# Tuning a nanobody against a response regulatory domain

The target was a response regulatory domain-containing protein from Sphingobacteriaceae.

Target sequence: MNAQVKVLIADDNELMQTVMKALFSRLLHNPEIVVCANLKDTFSRLQQQSFDFLLLDINMPGGDSDPQSVQEILAIQPQLKICMFTGNDKNLLSHSYLEAGAIAFIQKDHKIPAALEDVLKSAFK

Starting nanobody, numbered sequentially along the chain: QVQLQESGGGLVQAGGSLRLSCAASGGTISSYNMAWFRQAPGKAREFAAGILRILGITDYEDSVKGRFTISRDNAKNTMYLQMNSLKPEDTAVYYCAATQDFILDAFRSASGWDYWGKGTQVTVSS

Predicted starting complex, target first:
Amino acid sequence: MNAQVKVLIADDNELMQTVMKALFSRLLHNPEIVVCANLKDTFSRLQQQSFDFLLLDINMPGGDSDPQSVQEILAIQPQLKICMFTGNDKNLLSHSYLEAGAIAFIQKDHKIPAALEDVLKSAFK
Amino acid sequence: QVQLQESGGGLVQAGGSLRLSCAASGGTISSYNMAWFRQAPGKAREFAAGILRILGITDYEDSVKGRFTISRDNAKNTMYLQMNSLKPEDTAVYYCAATQDFILDAFRSASGWDYWGKGTQVTVSS
């Protein structure tokens, strides 16, 4: 029986979605990948299907995610591994999200492939 | 600093084909995101096609999708744009552009790109 990792990507940028799907597919064995383009659809999907990993963008149309969003998501799926994903400087931002229960914080820059690999290795030993 | 030189433009009949080249010097193209923008008379410079250094992922503006193909040859340090089924509305000056910066949010915006060629004219007659 194959243990297929189920990934939810919450990001509104279509090119970013394409890049991240390709990276997850390269780094994981036959993952199931679902994409949501806003926070409302992300919450709705989490109430319908279980996931192993969530890549959660902070800034999205119709409402940004925040540390409370992380807490609310974990109330729906307590085992979900949440990685924040942002174009913003992650200086003090990462502290509040990690306290809320996110396992990692990835800044949107050229280091994304190496950063994602490190996060996945730690998350799925 | 990378320098970019376009070639391959010209006059072509509608339905015809052209292949544009963007030769790079002073830098290795595999370390850059690269794109083609075009500027029609009286209009703003607009994204046509791009290729990311990450995994070589390509992106096309809707009006050229299926007709244009972007590619690169790392050995020749050159990017190409194969343009098929050309239409009069494809008439424009075509510019190649490059950047090493992360630009996925600005990939289709001319303001996201650091290095530009001087452009090559493509004219499609009806």

All structures and binding effects here were computed rather than measured, so they may be mistaken.

## 1. Isoleucine 57 to histidine

In the starting design, the first reference, Ile57 of CDR2 rested against Val19 on a target helix. The mutant was predicted to bind far worse. It could not be placed reliably on the target, perhaps because a polar ring is a poor partner for valine's methyl groups.

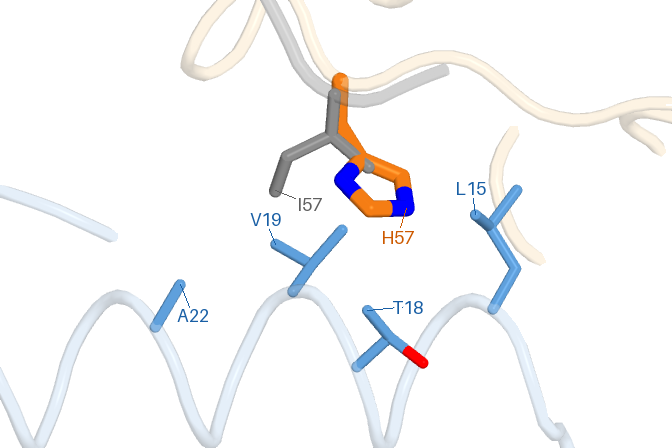
Isoleucine 57 to histidine, with the old side chain gray, the new one orange, and target Leu15, Thr18, Val19 and Ala22 blue. Each close-up shows one of several predicted models, with close polar atoms joined by dashes; only those that persist from model to model count as bonds in the text.

## 2. Leucine 52 to methionine and leucine 104 to methionine

Leu52 in CDR2 touched target Leu15, while Leu104 in CDR3 covered target Leu15, Met16 and Val19. Predicted binding was essentially unchanged, and the reference stayed. Met52 picked up Val19 as Met104 let go of it, so the flexible chains may simply have redistributed the hydrophobic contact.

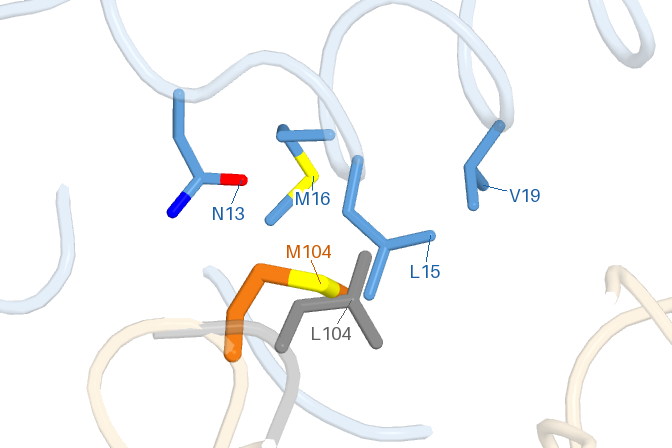
Leucine 104 to methionine beside target Asn13, Leu15, Met16 and Val19.

## 3. Isoleucine 57 to leucine and leucine 104 to isoleucine

Both original residues touched target Val19, and Leu104 also met target Leu15 and Met16. The pair was predicted to be tolerated, without benefit, and was not kept. Leu57 held on to Val19, whereas Ile104 retained only Leu15 and Met16, and binder Asp105 lost its hydrogen bond to target Asn13. Conserving size and hydrophobicity probably limited the effect.

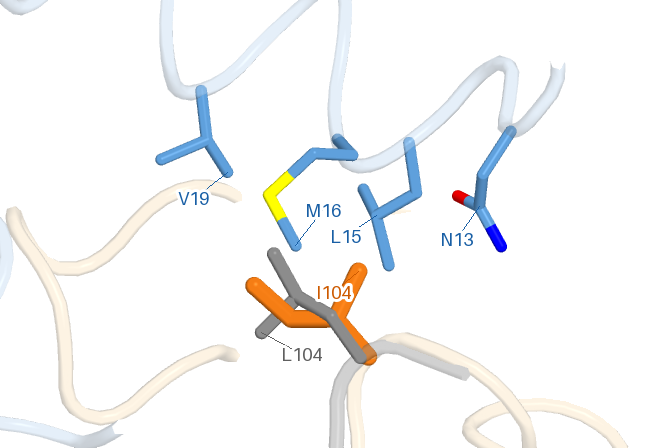
Leucine 104 to isoleucine in the double mutant, near target Leu15, Met16 and Val19.

## 4. Leucine 104 to isoleucine

This time Leu104, lying over target Leu15, Met16 and Val19, was replaced alone. The mutant came out ahead in the prediction and became the reference. Ile104 kept all these partners, although binder Asp105 again lost its hydrogen bond to target Asn13. Branching nearer the backbone may have fitted this patch better, a gain that Leu57 apparently cancelled in mutant 3.

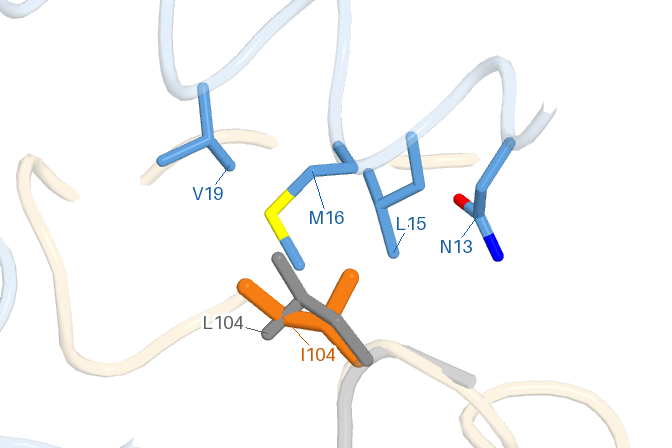
Leucine 104 to isoleucine alone, near target Leu15, Met16 and Val19.

## 5. Isoleucine 103 to proline

Ile103 in CDR3 had no lasting contact with the target. Proline was predicted to impair binding. It found no partner either, but binder Phe102 gained target His110 and binder Ile104 lost target Val19. Proline restricts the backbone, so it may have bent the loop and displaced its neighbors.

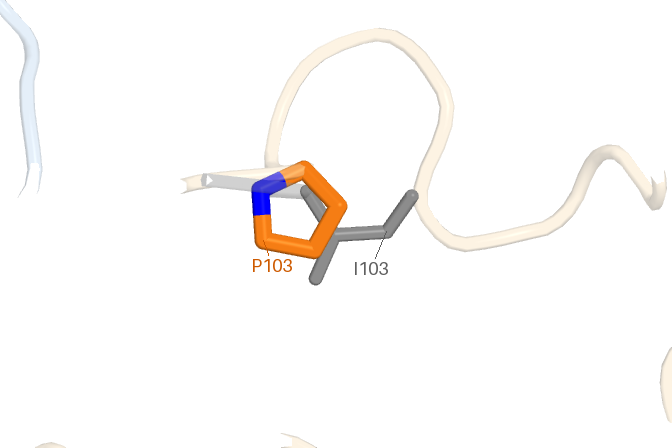
Isoleucine 103 to proline, with no target residue close enough to draw.

## 6. Aspartate 101 to lysine

Asp101, also in CDR3, did not consistently reach the target. Reversing its charge left predicted binding about level, so the reference stood. Lys101 was no more engaged, which probably explains the indifference.

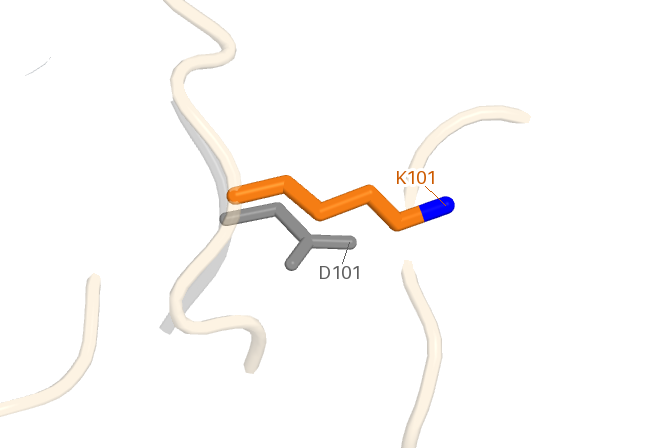
Aspartate 101 to lysine, with no target residue in range.

## 7. Leucine 55 to alanine

Leu55 in CDR2 nestled against Ala22, Leu23 and Arg26 on a target helix. Predicted binding was much weaker with alanine, which maintained none of these contacts. A lone methyl group was probably too short to cover the surface that leucine had buried.

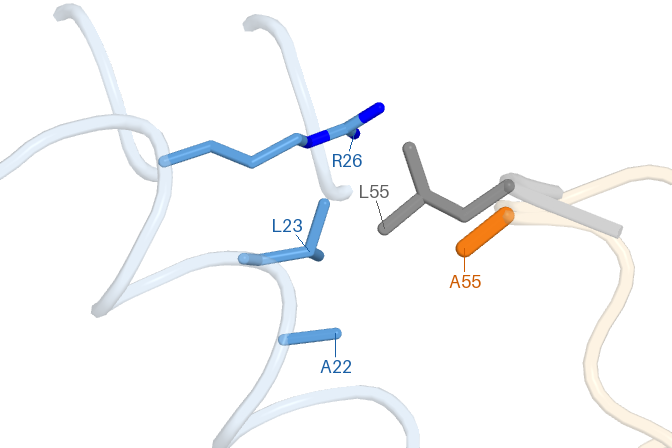
Leucine 55 to alanine opposite target Ala22, Leu23 and Arg26.

## 8. Leucine 55 to tryptophan and aspartate 105 to tyrosine

Leu55 sat on target Ala22, Leu23 and Arg26, while Asp105 in CDR3 only grazed target Asn13 and Met16. The mutant came out far behind in the prediction, and no dependable binding arrangement emerged. The bulky rings may have crowded the interface, though neither can be blamed individually.

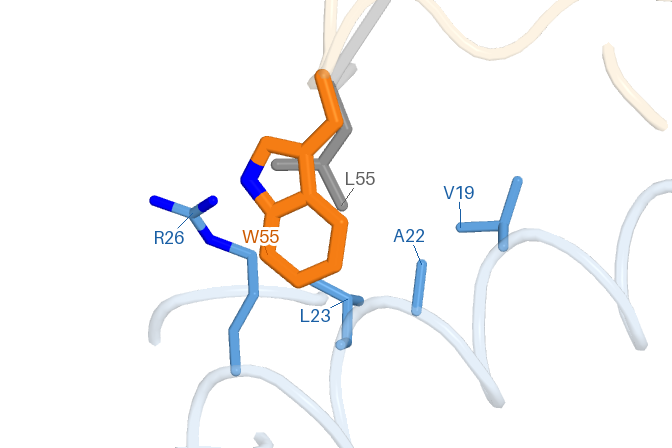
Leucine 55 to tryptophan, overlaid on the reference pose, with target Val19, Ala22, Leu23 and Arg26.

## 9. Aspartate 105 to methionine

Binder Asp105 lay at the edge of target Asn13 and Met16. Methionine was predicted to be tolerated but no better, and was not adopted. It brushed the same residues, while binder Ile57 lost a contact that the reference made with target Thr18. In this pose, the charge at 105 seemed to matter little.

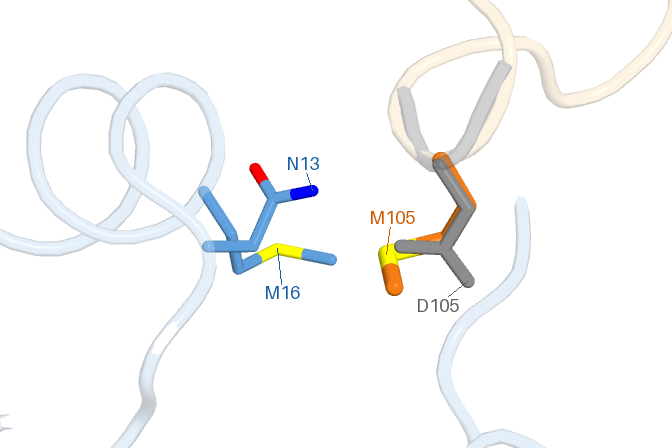
Aspartate 105 to methionine next to target Asn13 and Met16.

## 10. Leucine 52 to arginine and aspartate 59 to lysine

In CDR2, Leu52 leaned on target Leu15, which Asp59 only skimmed. Together the substitutions were predicted to be severely damaging, and the mutant's placement was uncertain. Burying long, positively charged chains beside a leucine would probably be costly, but their separate effects were not tested.

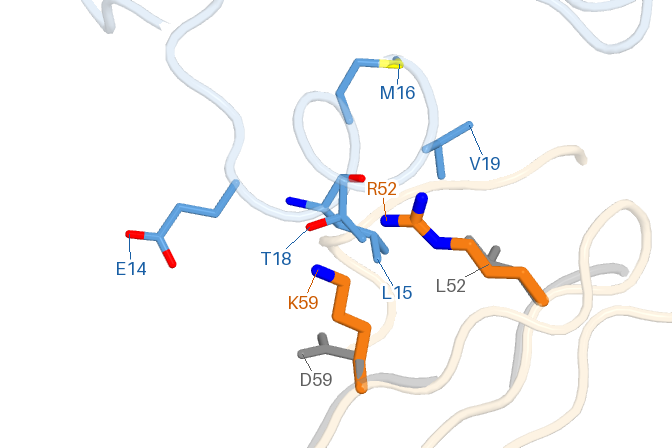
Leucine 52 to arginine and aspartate 59 to lysine, overlaid on the reference pose, near target Glu14, Leu15 and Val19.

## 11. Leucine 55 to valine and isoleucine 57 to proline

Binder Leu55 contacted target Ala22, Leu23 and Arg26, and binder Ile57 contacted target Thr18 and Val19. The mutant was predicted to bind much worse. With no trustworthy complex to inspect, valine's shorter reach and distortion of CDR2 by proline both remained plausible causes.

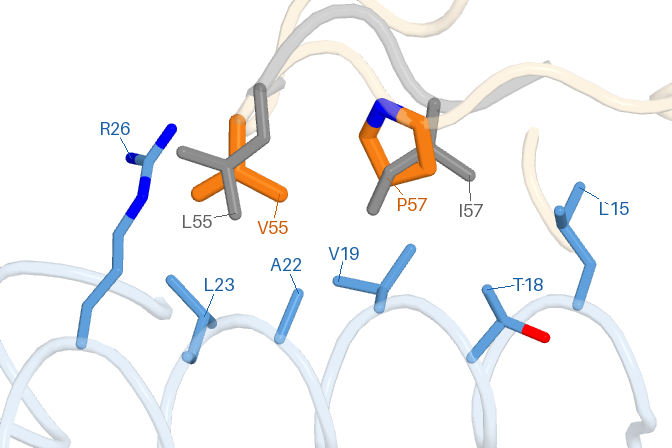
Leucine 55 to valine and isoleucine 57 to proline, with target Thr18, Val19, Ala22, Leu23 and Arg26.

## 12. Leucine 55 to isoleucine and aspartate 105 to lysine

Leu55 covered target Ala22, Leu23 and Arg26, and Asp105 lightly met target Asn13 and Met16. Predicted binding was weaker. Ile55 lost Ala22, and Lys105 grazed only Asn13. Binder Arg53 and Ile54 gained target His110 and Ile112, respectively, while binder Ile104 left target Val19. Altered branching at 55 might have shifted the nanobody, though the lysine could also have contributed.

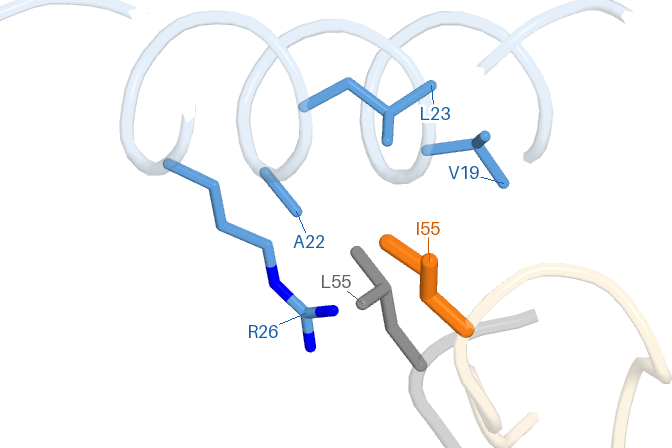
Leucine 55 to isoleucine among target Val19, Ala22, Leu23 and Arg26.

## 13. Asparagine 33 to aspartate

Asn33 in CDR1 had no regular partner on the target. The substitution was predicted to improve binding, and Asp33 joined Ile104 in the new reference. Aspartate made no stable target contact either, and binder Ile57 lost target Thr18, so the contacts did not explain the gain.

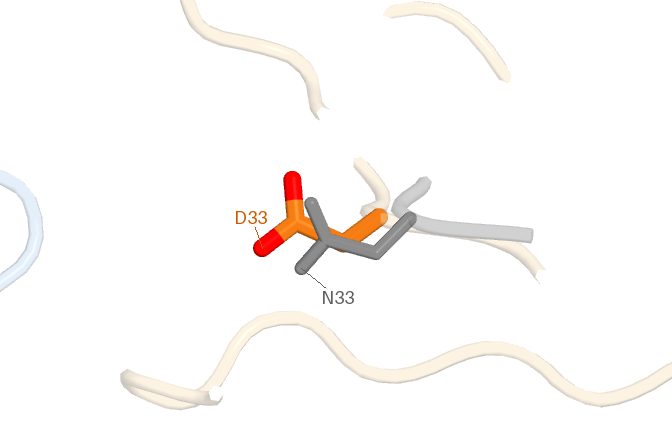
Asparagine 33 to aspartate, with no target residue near enough to show.

## 14. Isoleucine 57 to tyrosine and phenylalanine 102 to valine

Ile57 touched target Val19, while Phe102 in CDR3 spanned target Met16, Lys108, Asp109 and Ile112. The combination was predicted to impair binding greatly.

Tyr57 spread across target Thr18, Val19 and Ala22, but Val102 kept only Asp109. Binder Leu55 lost Ala22, binder Ile104 lost Val19, and binder Ile54 gained target His110 and Ile112. Binder Asp105 also approached the like-charged target Asp11. Tyrosine may have won its contacts at its neighbors' expense, although either substitution could have caused the decline.

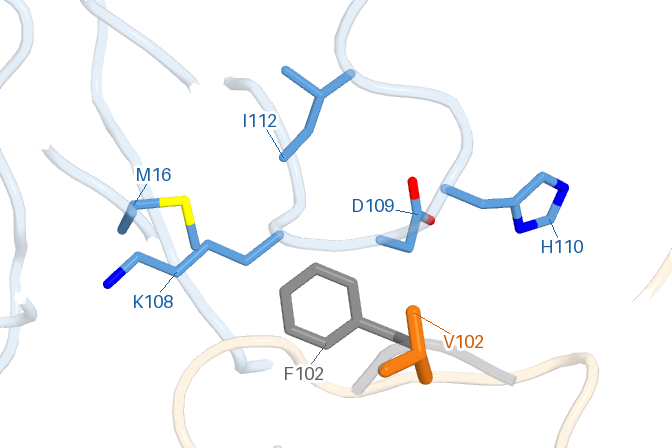
Phenylalanine 102 to valine facing target Met16, Lys108, Asp109, His110 and Ile112.

## 15. Phenylalanine 102 to histidine and isoleucine 104 to leucine

Phe102 lay against target Met16, Lys108, Asp109 and Ile112, and Ile104 against target Leu15, Met16 and Val19. This pair, which restored the original leucine, was predicted to be advantageous and was carried forward.

His102 only brushed Lys108 and Asp109. Leu104 now contacted both, along with Met16, and its backbone hydrogen-bonded to that of Lys108. Binder Ile54 gained target Ile112 and binder Ile103 gained target Gly87, though binder Asp105 came close to target Asp11. CDR3 appeared to have resettled, with leucine taking over much of phenylalanine's role. Neither substitution was tested alone on this reference, so the credit belongs to the pair.

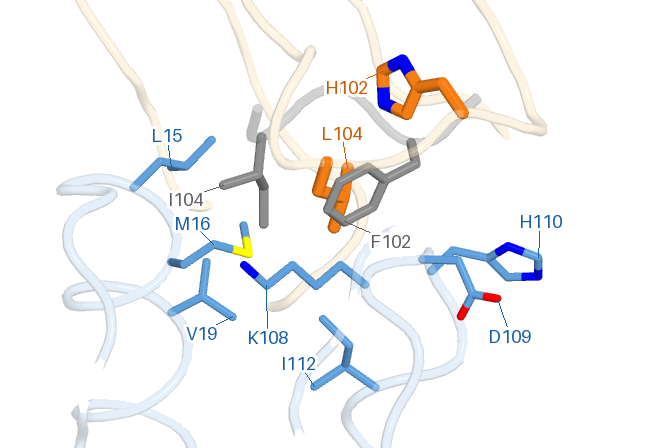
Phenylalanine 102 to histidine and isoleucine 104 to leucine, with target Met16, Lys108, Asp109 and Ile112.

## 16. Leucine 52 to phenylalanine

Binder Leu52 still rested on target Leu15. With phenylalanine, predicted binding was far weaker, and no convincing pose was found. Since methionine had been tolerated in mutant 2, the trouble may have been the ring's width and rigidity.

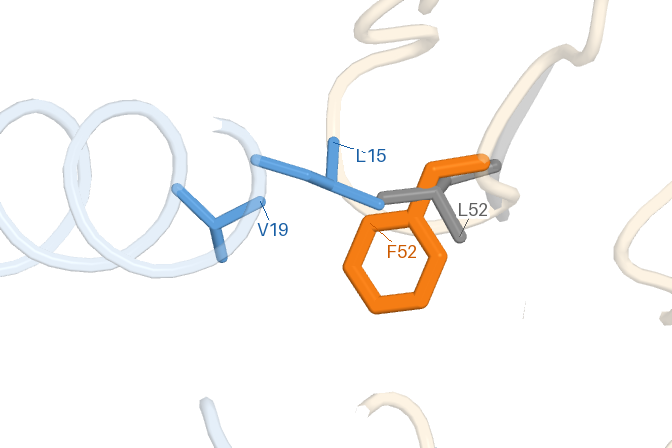
Leucine 52 to phenylalanine near target Leu15 and Val19.

## 17. Aspartate 101 to phenylalanine

In the current reference, binder Asp101 just reached target His110. The mutant came out behind in the prediction. Phe101 had no steady partner, so an exposed hydrophobic ring may have suited the site less well than charged aspartate or, on an earlier reference, lysine.

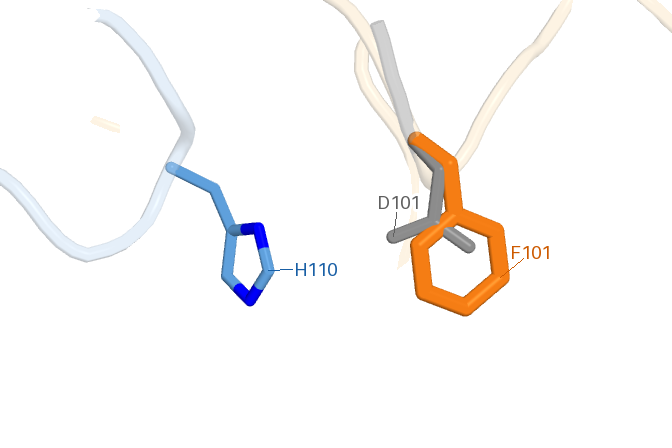
Aspartate 101 to phenylalanine beside target His110.

## 18. Arginine 53 to glycine

Arg53 in CDR2 lay against target His110. Glycine was predicted to be highly damaging. That contact vanished, and binder Ile54 lost target Val19, Leu23 and Ile112, although binder Ile57 gained target Thr18. Beyond removing a side chain, glycine probably loosened the loop that positioned Ile54.

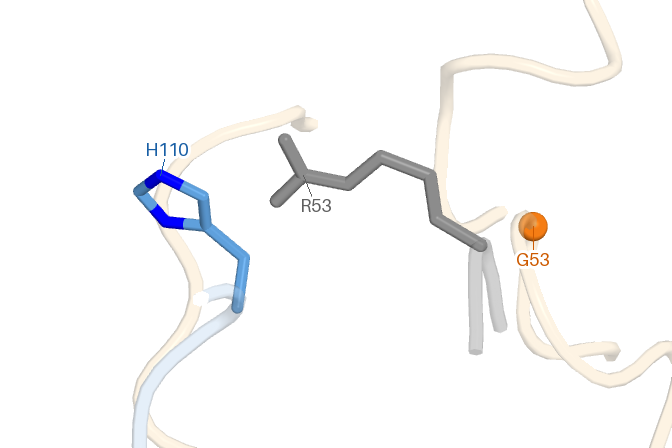
Arginine 53 to glycine next to target His110.

## The best design and what this target wants

Mutant 15 was the best overall, with a confidently modelled interface and much stronger predicted binding than the start. Its net substitutions were asparagine 33 to aspartate and phenylalanine 102 to histidine.

Final sequence: QVQLQESGGGLVQAGGSLRLSCAASGGTISSYDMAWFRQAPGKAREFAAGILRILGITDYEDSVKGRFTISRDNAKNTMYLQMNSLKPEDTAVYYCAATQDHILDAFRSASGWDYWGKGTQVTVSS

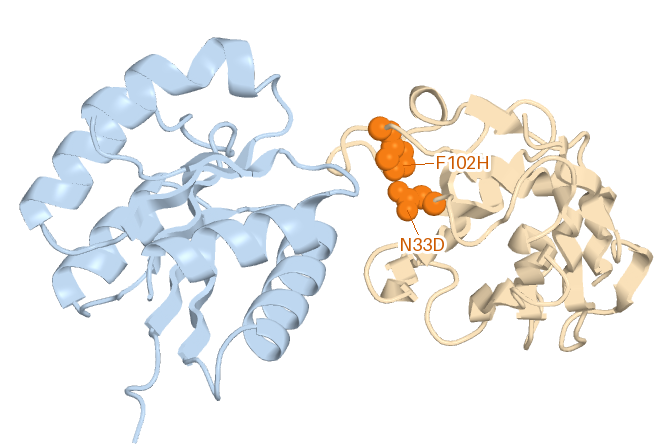
The final complex, with the target pale blue, the binder pale orange, and side chains differing from the start as orange spheres.

The predictions favored medium-sized aliphatic side chains against the target's helical face. Binder Leu52 met target Leu15, assisted by binder Phe107 and Asp59, while binder Ile57 met target Val19. Binder Leu55 covered target Ala22, Leu23 and Arg26, and every mutant that replaced it was predicted to bind worse. Binder Ile54 bridged target Val19, Leu23, Ile112 and Pro113, apparently supported by binder Arg53 on target His110.

Against the target's loops, the predictions favored binder His102 paired with Leu104, which supplied hydrophobic packing and a backbone hydrogen bond to target Lys108, while binder Ile103 met target Gly87. Binder Asp105 formed a salt bridge with Lys108, despite possible repulsion from target Asp11 and Asp57. Away from the interface, aspartate was preferred at binder position 33 for unclear reasons.

On the binder, the predictions argued against alanine at 55, histidine at 57, phenylalanine at 52 or 101, glycine at 53 and proline at 103. They also disfavored positive charges introduced together at 52 and 59. Overall, they favored closely fitting hydrophobic side chains on well-supported loops over added bulk.